Scientist: The target is an antibiotic biosynthesis monooxygenase from Streptomyces.

Target sequence: MTGDHRVLTLMWEARAPEGRGPDLLEWTRTRATELPDGPSAPLRTELFQAPQDRVLCLTWWRPEDGPDLPELPEPPPELITRAVHRWRFESVEVLAGT

Starting antibody Fv: VH: EVQLVESGGGLVQPGGSLRLSCAASEFTLSKSYVSWVRQAPGKGLEWVSVISRKIFSLYADSVKGRFTISRDNSKNTLYLQMNSLRAEDTGVYYCARWEFRGLRYWGQGTLVTVSS VL: DIQMTQSPSSLSASVGDRVTITCQASQDIESELNWYQQKPGKAPKLLIFDATSLETGVPSRFSASGSGTDFTFTISSLQPEDIATYYCHQDDEWPWTFGQGTRLEIK

Folding the sequences together gives this model.
Amino acid sequence: MTGDHRVLTLMWEARAPEGRGPDLLEWTRTRATELPDGPSAPLRTELFQAPQDRVLCLTWWRPEDGPDLPELPEPPPELITRAVHRWRFESVEVLAGT
Amino acid sequence: EVQLVESGGGLVQPGGSLRLSCAASEFTLSKSYVSWVRQAPGKGLEWVSVISRKIFSLYADSVKGRFTISRDNSKNTLYLQMNSLRAEDTGVYYCARWEFRGLRYWGQGTLVTVSS
Amino acid sequence: DIQMTQSPSSLSASVGDRVTITCQASQDIESELNWYQQKPGKAPKLLIFDATSLETGVPSRFSASGSGTDFTFTISSLQPEDIATYYCHQDDEWPWTFGQGTRLEIK
């Protein structure tokens, strides 16, 4: 029973209007600091940026934290050009880096 | 199986009002972007409105100020309040759920006819 | 607003034929393009999402390609049950917009 459960990853991806990517990143950073602290905190939170004003936030969670995992909210409509893309993944394998 | 069921369509005179409902089963409406899409007789599909999970609603320019999208989470039901109806609002109205990419689940539609 | 131009507006083909429908966006929409099938009197059904990805349960004779502004939808061997109107749809930017549709008939 134990050891059969996998780490969960929540994907949150948004795209800002042209030139507003830094504003979206800062907004996202602030919302990420509002995730639970202490024993209820995610295992890891990582923010990414990409060309064309994109921001990605990934959060990793213990299997026992679900099924109702904390999620980042949606940005104000002026900070995004489209629906936020959200998906839930299970970690199936970690491949060692060299 | 996921189902979306629209109701509340009918015949109404220009300038009148109508409220459409979309009842969802086997998923929670407040966890998705949910949209109204309409289709005039013999014509293509037109996006009308979307409601986000919590924060905002957006409207096509042709319906802004006349239509209001809303959701009752206790009834798992989406609404479209349509005021100041015009002949060009005639068509079949679908509710549809956006999930990741694309409008993945659609209701059967409800017909709205705006005619004198 | 992003204009979606679909071609052709209507098409007749025989069972077994390869059918191709194109969709052009007025600006770069990356891969944020979906294809729907609508049979007479029915709601649209999602066939392809993210430009190229086949939705669960959709037969493998359906496929799509493209990115940016030019997109193609293909039925490799037309079947009688494929009689429908087909729509492309961009969800890259609000307002979401659809192509005008392609009505497909069997000869």

Colleague: Every structure and binding effect we discuss is a computed prediction, not a measurement.

Scientist: Numbering sequentially along each chain, we begin with heavy-chain Y33F. What does that tyrosine do, and can phenylalanine stand in?

Colleague: Tyr33 lies against the target's Glu74 and Ala83, and hydrogen-bonds to Glu74 and the backbone of Val84. The replacement is predicted to weaken binding, and the variant has no reliable pose. Only the hydroxyl is removed, so its hydrogen bonds probably matter. The starting sequence remains the working design.

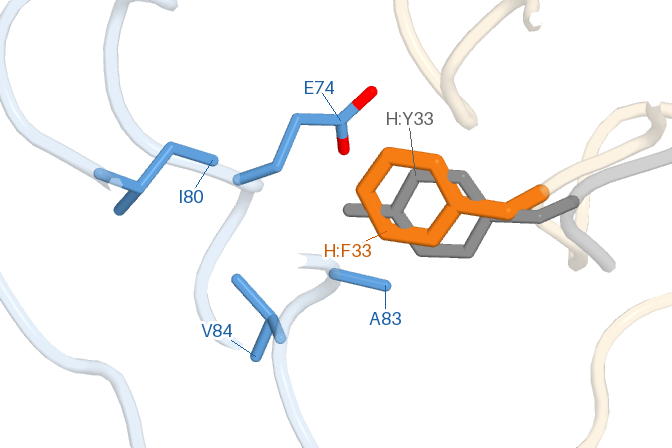
Heavy-chain Y33F near target Glu74, Ala83 and Val84, with the old side chain gray, the new one orange and target residues blue. Each close-up shows one of several predicted models, with close polar atoms joined by dashes; only those that persist from model to model count as bonds in the text.

Scientist: What about heavy-chain F56I + light-chain W94E?

Colleague: Phe56 rests on the target's Pro77 and Ile80. Trp94, in CDR-L3, covers target residues Ile80 through Ala83 and shares a backbone hydrogen bond with Thr81. This pair is far inferior by the score and is dropped. No dependable placement emerges. Trading a broad ring for a small charged group could be costly, but the two replacements cannot be separated here.

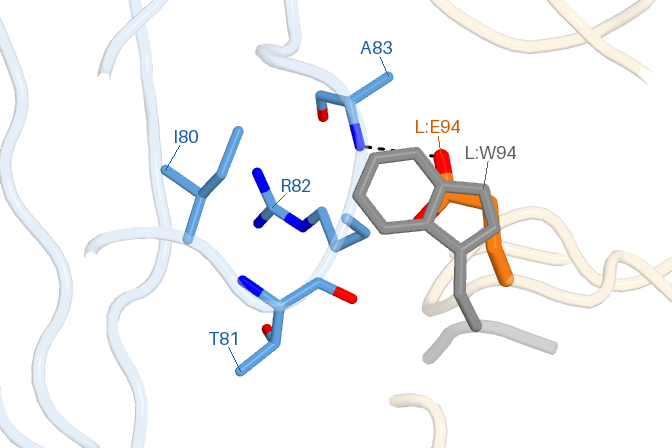
Light-chain W94E beside target Ile80, Thr81, Arg82 and Ala83.

Scientist: And heavy-chain K54A + F100L with light-chain W94D?

Colleague: Lys54 only grazes the target's Glu74, Phe100 leans on its Trp87, and Trp94 covers the stretch just described. The modelled interaction gets much weaker, so the working design stands. The pose is too uncertain to read. Both rounds with an acid at light-chain 94 fare badly, which suggests a need for ring surface there, though each includes other changes.

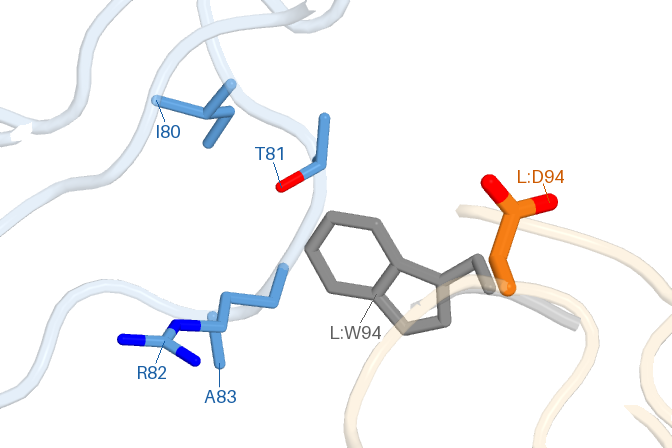
Light-chain W94D, laid onto the earlier design's pose, with target Ile80, Thr81, Arg82 and Ala83.

Scientist: How does light-chain E32F fare alone?

Colleague: Glu32, in CDR-L1, lies against the target's Arg82, forms a salt bridge with it and hydrogen-bonds to His85. Predicted binding is about unchanged, and the replacement is not adopted. Phe32 sits against both of those residues, while heavy-chain Arg101 loses its hydrogen bond to His85 and light-chain Glu30 its salt bridge to Arg82. Aromatic rings pair well with arginine and histidine, so the new packing may offset the lost polar bonds.

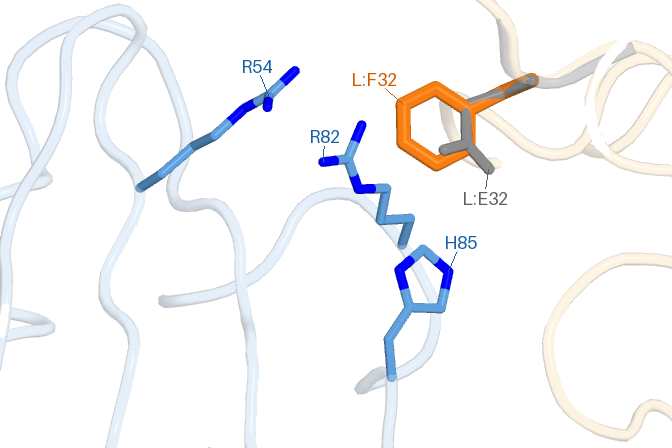
Light-chain E32F with target Arg54, Arg82 and His85.

Scientist: What happens with heavy-chain F56L?

Colleague: This alters the CDR-H2 ring resting on target Pro77 and Ile80. It is predicted to be harmless but no real help, so Phe56 stays. Leucine keeps Pro77 and loses Ile80, while heavy-chain Ser52 gains contact with the target's Glu74. A smaller hydrophobic side chain seems adequate in this setting.

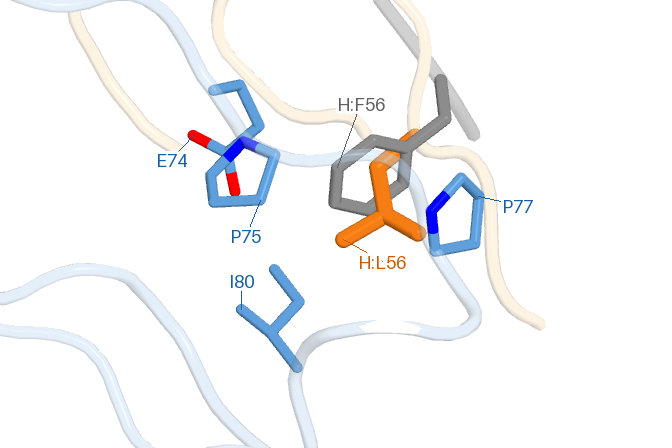
Heavy-chain F56L near target Glu74, Pro75, Pro77 and Ile80.

Scientist: Next comes heavy-chain S57T + F100N with light-chain E93Y.

Colleague: Ser57 has no lasting target contact, Phe100 leans on Trp87, and Glu93 just brushes the target's Arg15, Thr81 and Arg82. Together the replacements are predicted to strengthen binding, and they enter the working design.

Asn100 contacts target His85 and Trp87 and hydrogen-bonds to the backbone of Arg86. Tyr93 lies against Arg15 and Thr81, while Thr57 hardly reaches Pro77. Heavy-chain Ser52 gains contact with Glu74, but heavy-chain Arg101 lets go of His85, and light-chain Glu32 loses its hydrogen bond there. An amide suits exposed strand backbone and tyrosine adds surface, so either could explain the gain.

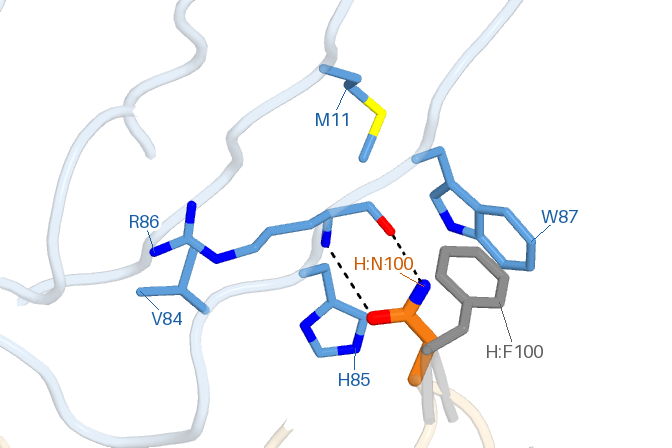
Heavy-chain F100N alongside target Val84, His85, Arg86 and Trp87.

Scientist: From there, what does heavy-chain N100Y + light-chain W94F do?

Colleague: Asn100 has the contacts just described, and Trp94 now covers target Thr81 through Ala83, with its backbone bond to Thr81. The pair is computed to be unfavorable and is set aside. Phe94 preserves those contacts, whereas Tyr100 keeps only Trp87, giving up His85 and the Arg86 backbone bond. That points toward heavy-chain 100, although the smaller ring at light-chain 94 may contribute.

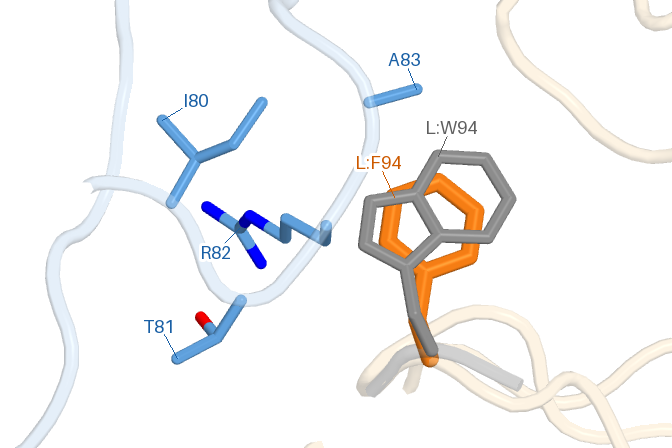
Light-chain W94F against target Ile80, Thr81, Arg82 and Ala83.

Scientist: What about heavy-chain R53Q + light-chain E30G?

Colleague: Arg53 forms a salt bridge with the target's Glu71 and lies against Glu74 and the like-charged Arg86. Glu30 pairs with target Arg15, Arg54 and Arg82. Binding is predicted to weaken sharply, so neither is kept. The model cannot place this variant with confidence. Losing salt bridges on both chains plausibly outweighs any relief of repulsion near Arg86.

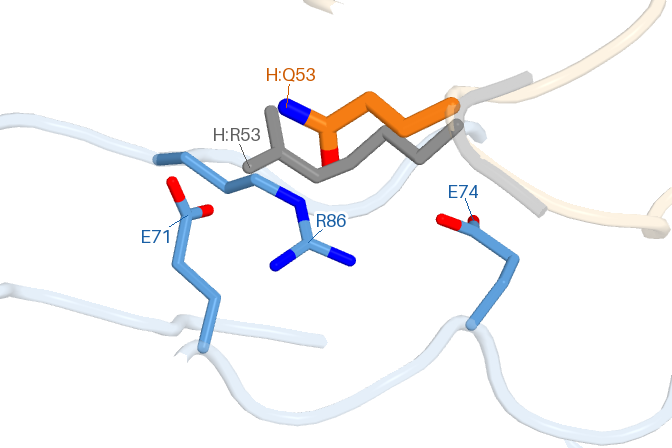
Heavy-chain R53Q among target Glu71, Glu74 and Arg86.

Scientist: And heavy-chain N100E with light-chain E32Y + Y93E?

Colleague: Asn100 holds the target strand from His85 to Trp87, Glu32 pairs with Arg82, and Tyr93 lies on Arg15 and Thr81. The combination is predicted to be very harmful, and we leave it behind. There is no trustworthy pose to inspect. Glutamate cannot donate a hydrogen bond as asparagine can, and the ring at light-chain 93 is gone, but either explanation is tentative.

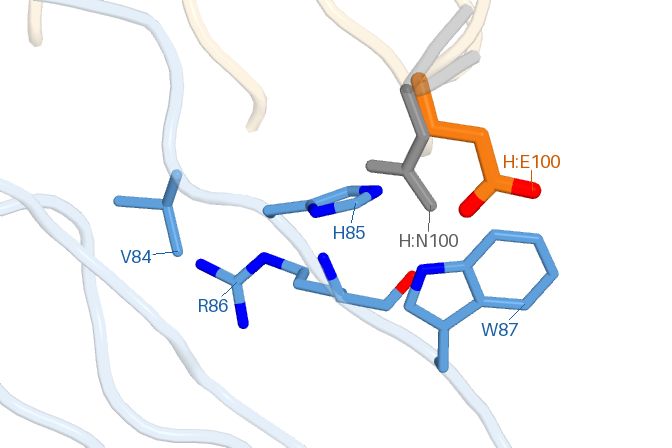
Heavy-chain N100E near target Val84, His85, Arg86 and Trp87.

Scientist: How does heavy-chain W98T + light-chain D92S compare?

Colleague: Trp98, in CDR-H3, covers the target's Ala83 and His85. Asp92 forms salt bridges with Arg15 and Arg82, and its backbone hydrogen-bonds to Arg15. By the score the variant is greatly inferior, leaving the working design as it is. Its placement is unresolved. Threonine offers far less surface and serine has no charge, so two anchors may be lost at once.

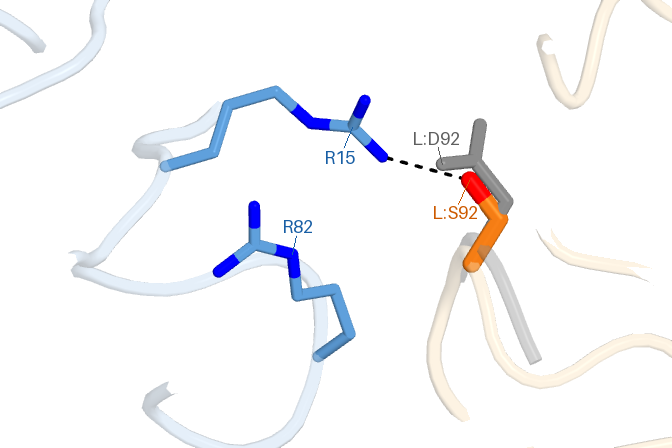
Light-chain D92S with target Arg15 and Arg82.

Scientist: Now take heavy-chain W98F + N100F with light-chain E30D.

Colleague: Trp98 and Asn100 meet the target around His85, and Glu30 reaches its Arg15, Arg54 and Arg82. This set is computed to be strongly unfavorable and is discarded. No convincing pose results. A smaller ring, a missing amide and a shorter acid could each loosen the fit. Since the starting design docks with Phe100, that residue alone is an unlikely explanation.

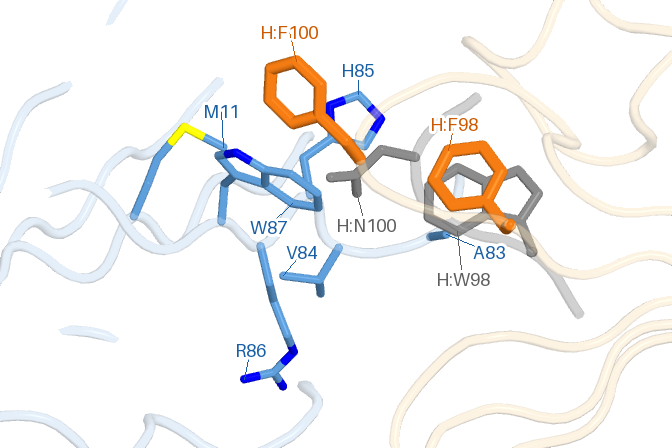
Heavy-chain W98F + N100F beside target Ala83, Val84, His85, Arg86 and Trp87.

Scientist: What does heavy-chain S52A do?

Colleague: Ser52, in CDR-H2, touches the target's Glu74 and hydrogen-bonds to it. The modelled interaction gets stronger, and Ala52 joins the working design. Alanine still touches Glu74, and heavy-chain Tyr33 regains the hydrogen bond it makes to that glutamate in the starting design. The serine hydroxyl may compete with tyrosine, so removing it could allow a better pairing.

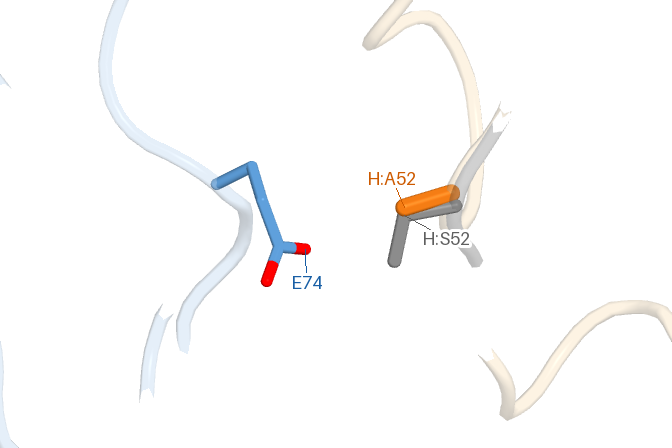
Heavy-chain S52A next to target Glu74.

Scientist: What about heavy-chain F56L + L58I with light-chain Y93F?

Colleague: Phe56 now touches target Glu74, Pro77 and Ile80, Leu58 rests on Pro77, and Tyr93 on Thr81. These replacements are predicted to weaken binding greatly, and none is retained. Leu56 loses Ile80, Ile58 scarcely reaches Pro77, and Phe93 keeps Thr81. F56L alone is neutral in the earlier background, so thinning two neighboring contacts may be the trouble. The missing tyrosine hydroxyl could also matter.

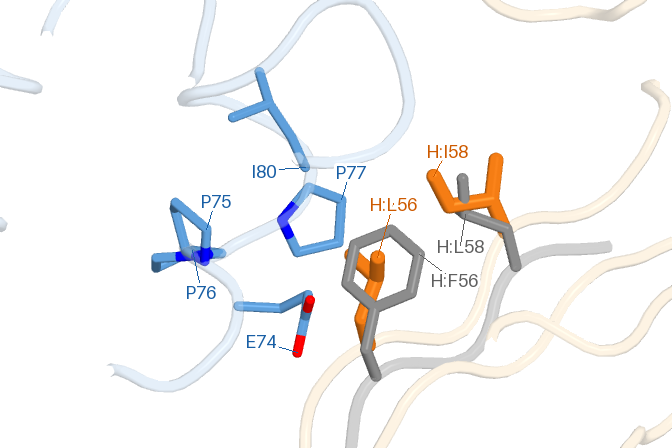
Heavy-chain F56L + L58I near target Glu74, Pro76, Pro77 and Ile80.

Scientist: And heavy-chain I55R + light-chain E32F?

Colleague: Ile55 makes no consistent target contact, and Glu32 has its salt bridge to Arg82. The pair is superior by the score and becomes part of the working design. Phe32 lies against target Arg82 and His85. Arg55 finds no stable partner, though heavy-chain Lys54 now touches the target's Pro73.

E32F is neutral in the starting design, but here Glu32 has already lost its His85 bond, so the exchange may cost less. Arg55 might also help indirectly, near an acidic target loop. The contacts do not settle which matters.

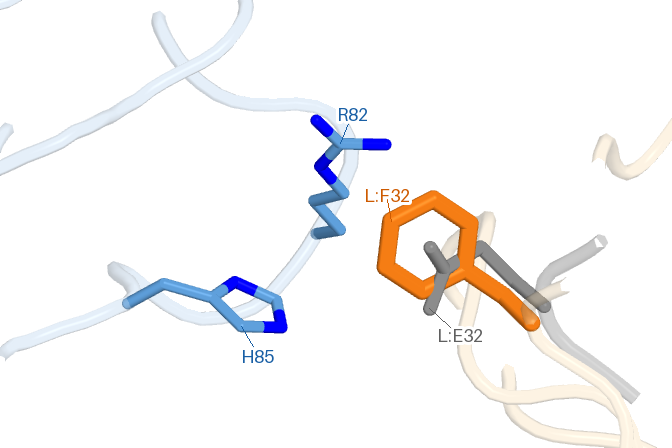
Light-chain E32F with target Arg82 and His85.

Scientist: How about heavy-chain L58F + light-chain Y93W?

Colleague: Leu58 rests on the target's Pro77, and Tyr93 on Arg15 and Thr81. The modelled interaction gets far weaker, so both stay as they are. Phe58 has no persistent target contact. Trp93 keeps tyrosine's partners, but light-chain Phe32 loses Arg82. The larger rings may fit poorly or displace their neighbors.

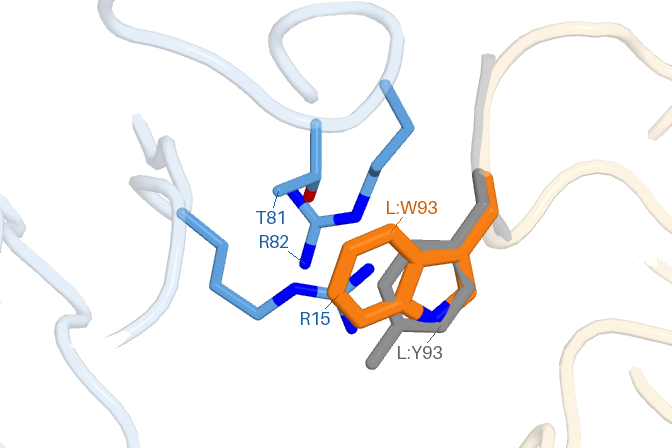
Light-chain Y93W near target Arg15, Thr81 and Arg82.

Scientist: What happens with heavy-chain A52G?

Colleague: Ala52 sits against the target's Glu74. Glycine is predicted to be harmful, and alanine stays. Gly52 no longer holds any contact with the target. Taken with serine, this suggests the site favors a methyl group that fills the space without competing for a hydrogen bond. Glycine may also loosen the loop.

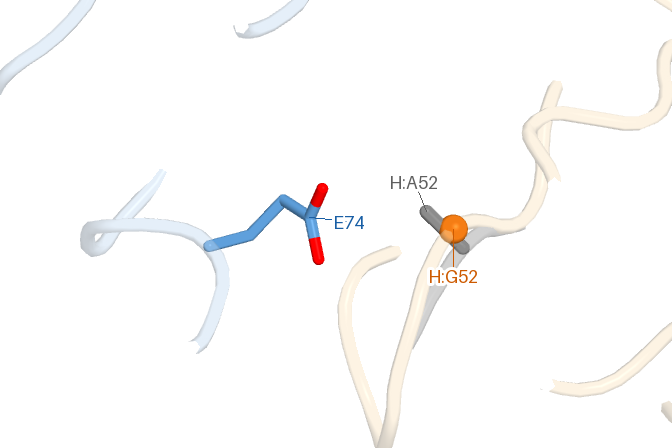
Heavy-chain A52G next to target Glu74.

Scientist: Which design is best overall?

Colleague: The one carrying heavy-chain S52A + I55R + S57T + F100N and light-chain E32F + E93Y. It is far superior to the start by the score, with a confidently predicted interface.

Final sequence: VH: EVQLVESGGGLVQPGGSLRLSCAASEFTLSKSYVSWVRQAPGKGLEWVSVIARKRFTLYADSVKGRFTISRDNSKNTLYLQMNSLRAEDTGVYYCARWENRGLRYWGQGTLVTVSS VL: DIQMTQSPSSLSASVGDRVTITCQASQDIESFLNWYQQKPGKAPKLLIFDATSLETGVPSRFSASGSGTDFTFTISSLQPEDIATYYCHQDDYWPWTFGQGTRLEIK

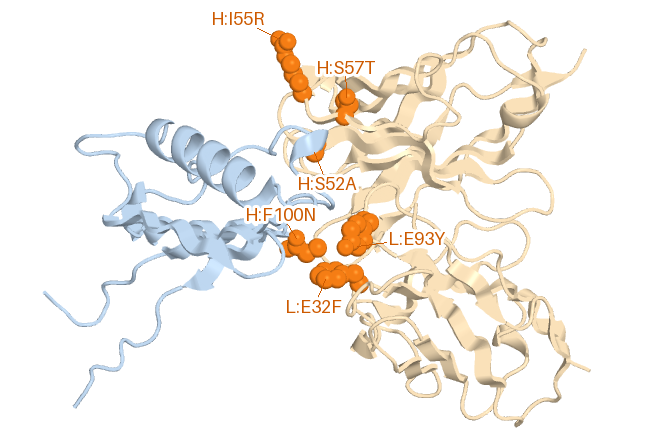
The final complex, with the target pale blue, the binder pale orange and side chains that differ from the start as orange spheres.

Scientist: So what does this target want from a binder?

Colleague: Around its Glu74, the predictions favor a hydroxyl-bearing tyrosine at heavy-chain 33 and alanine at heavy-chain 52. Single replacements support both. The remaining preferences rest mainly on contacts and combined changes.

Along the target from Thr81 to Trp87, they favor aromatic surface from heavy-chain Trp98 and light-chain Phe32, Tyr93 and Trp94, with heavy-chain Asn100 bonding to the backbone. Heavy-chain Phe56 and Leu58 supply hydrophobic cover around Pro77. Charges are complementary: light-chain Asp92 meets target Arg15 and Arg82, while heavy-chain Arg53 and Lys31 meet Glu71 and Asp68.

The predictions argue against acids at light-chain 94 or heavy-chain 100, stripping several salt bridges together, and shrinking several packing residues at once. They also disfavor enlarging heavy-chain 58 and light-chain 93 together, and removing either the heavy-chain Tyr33 hydroxyl or the Ala52 methyl group.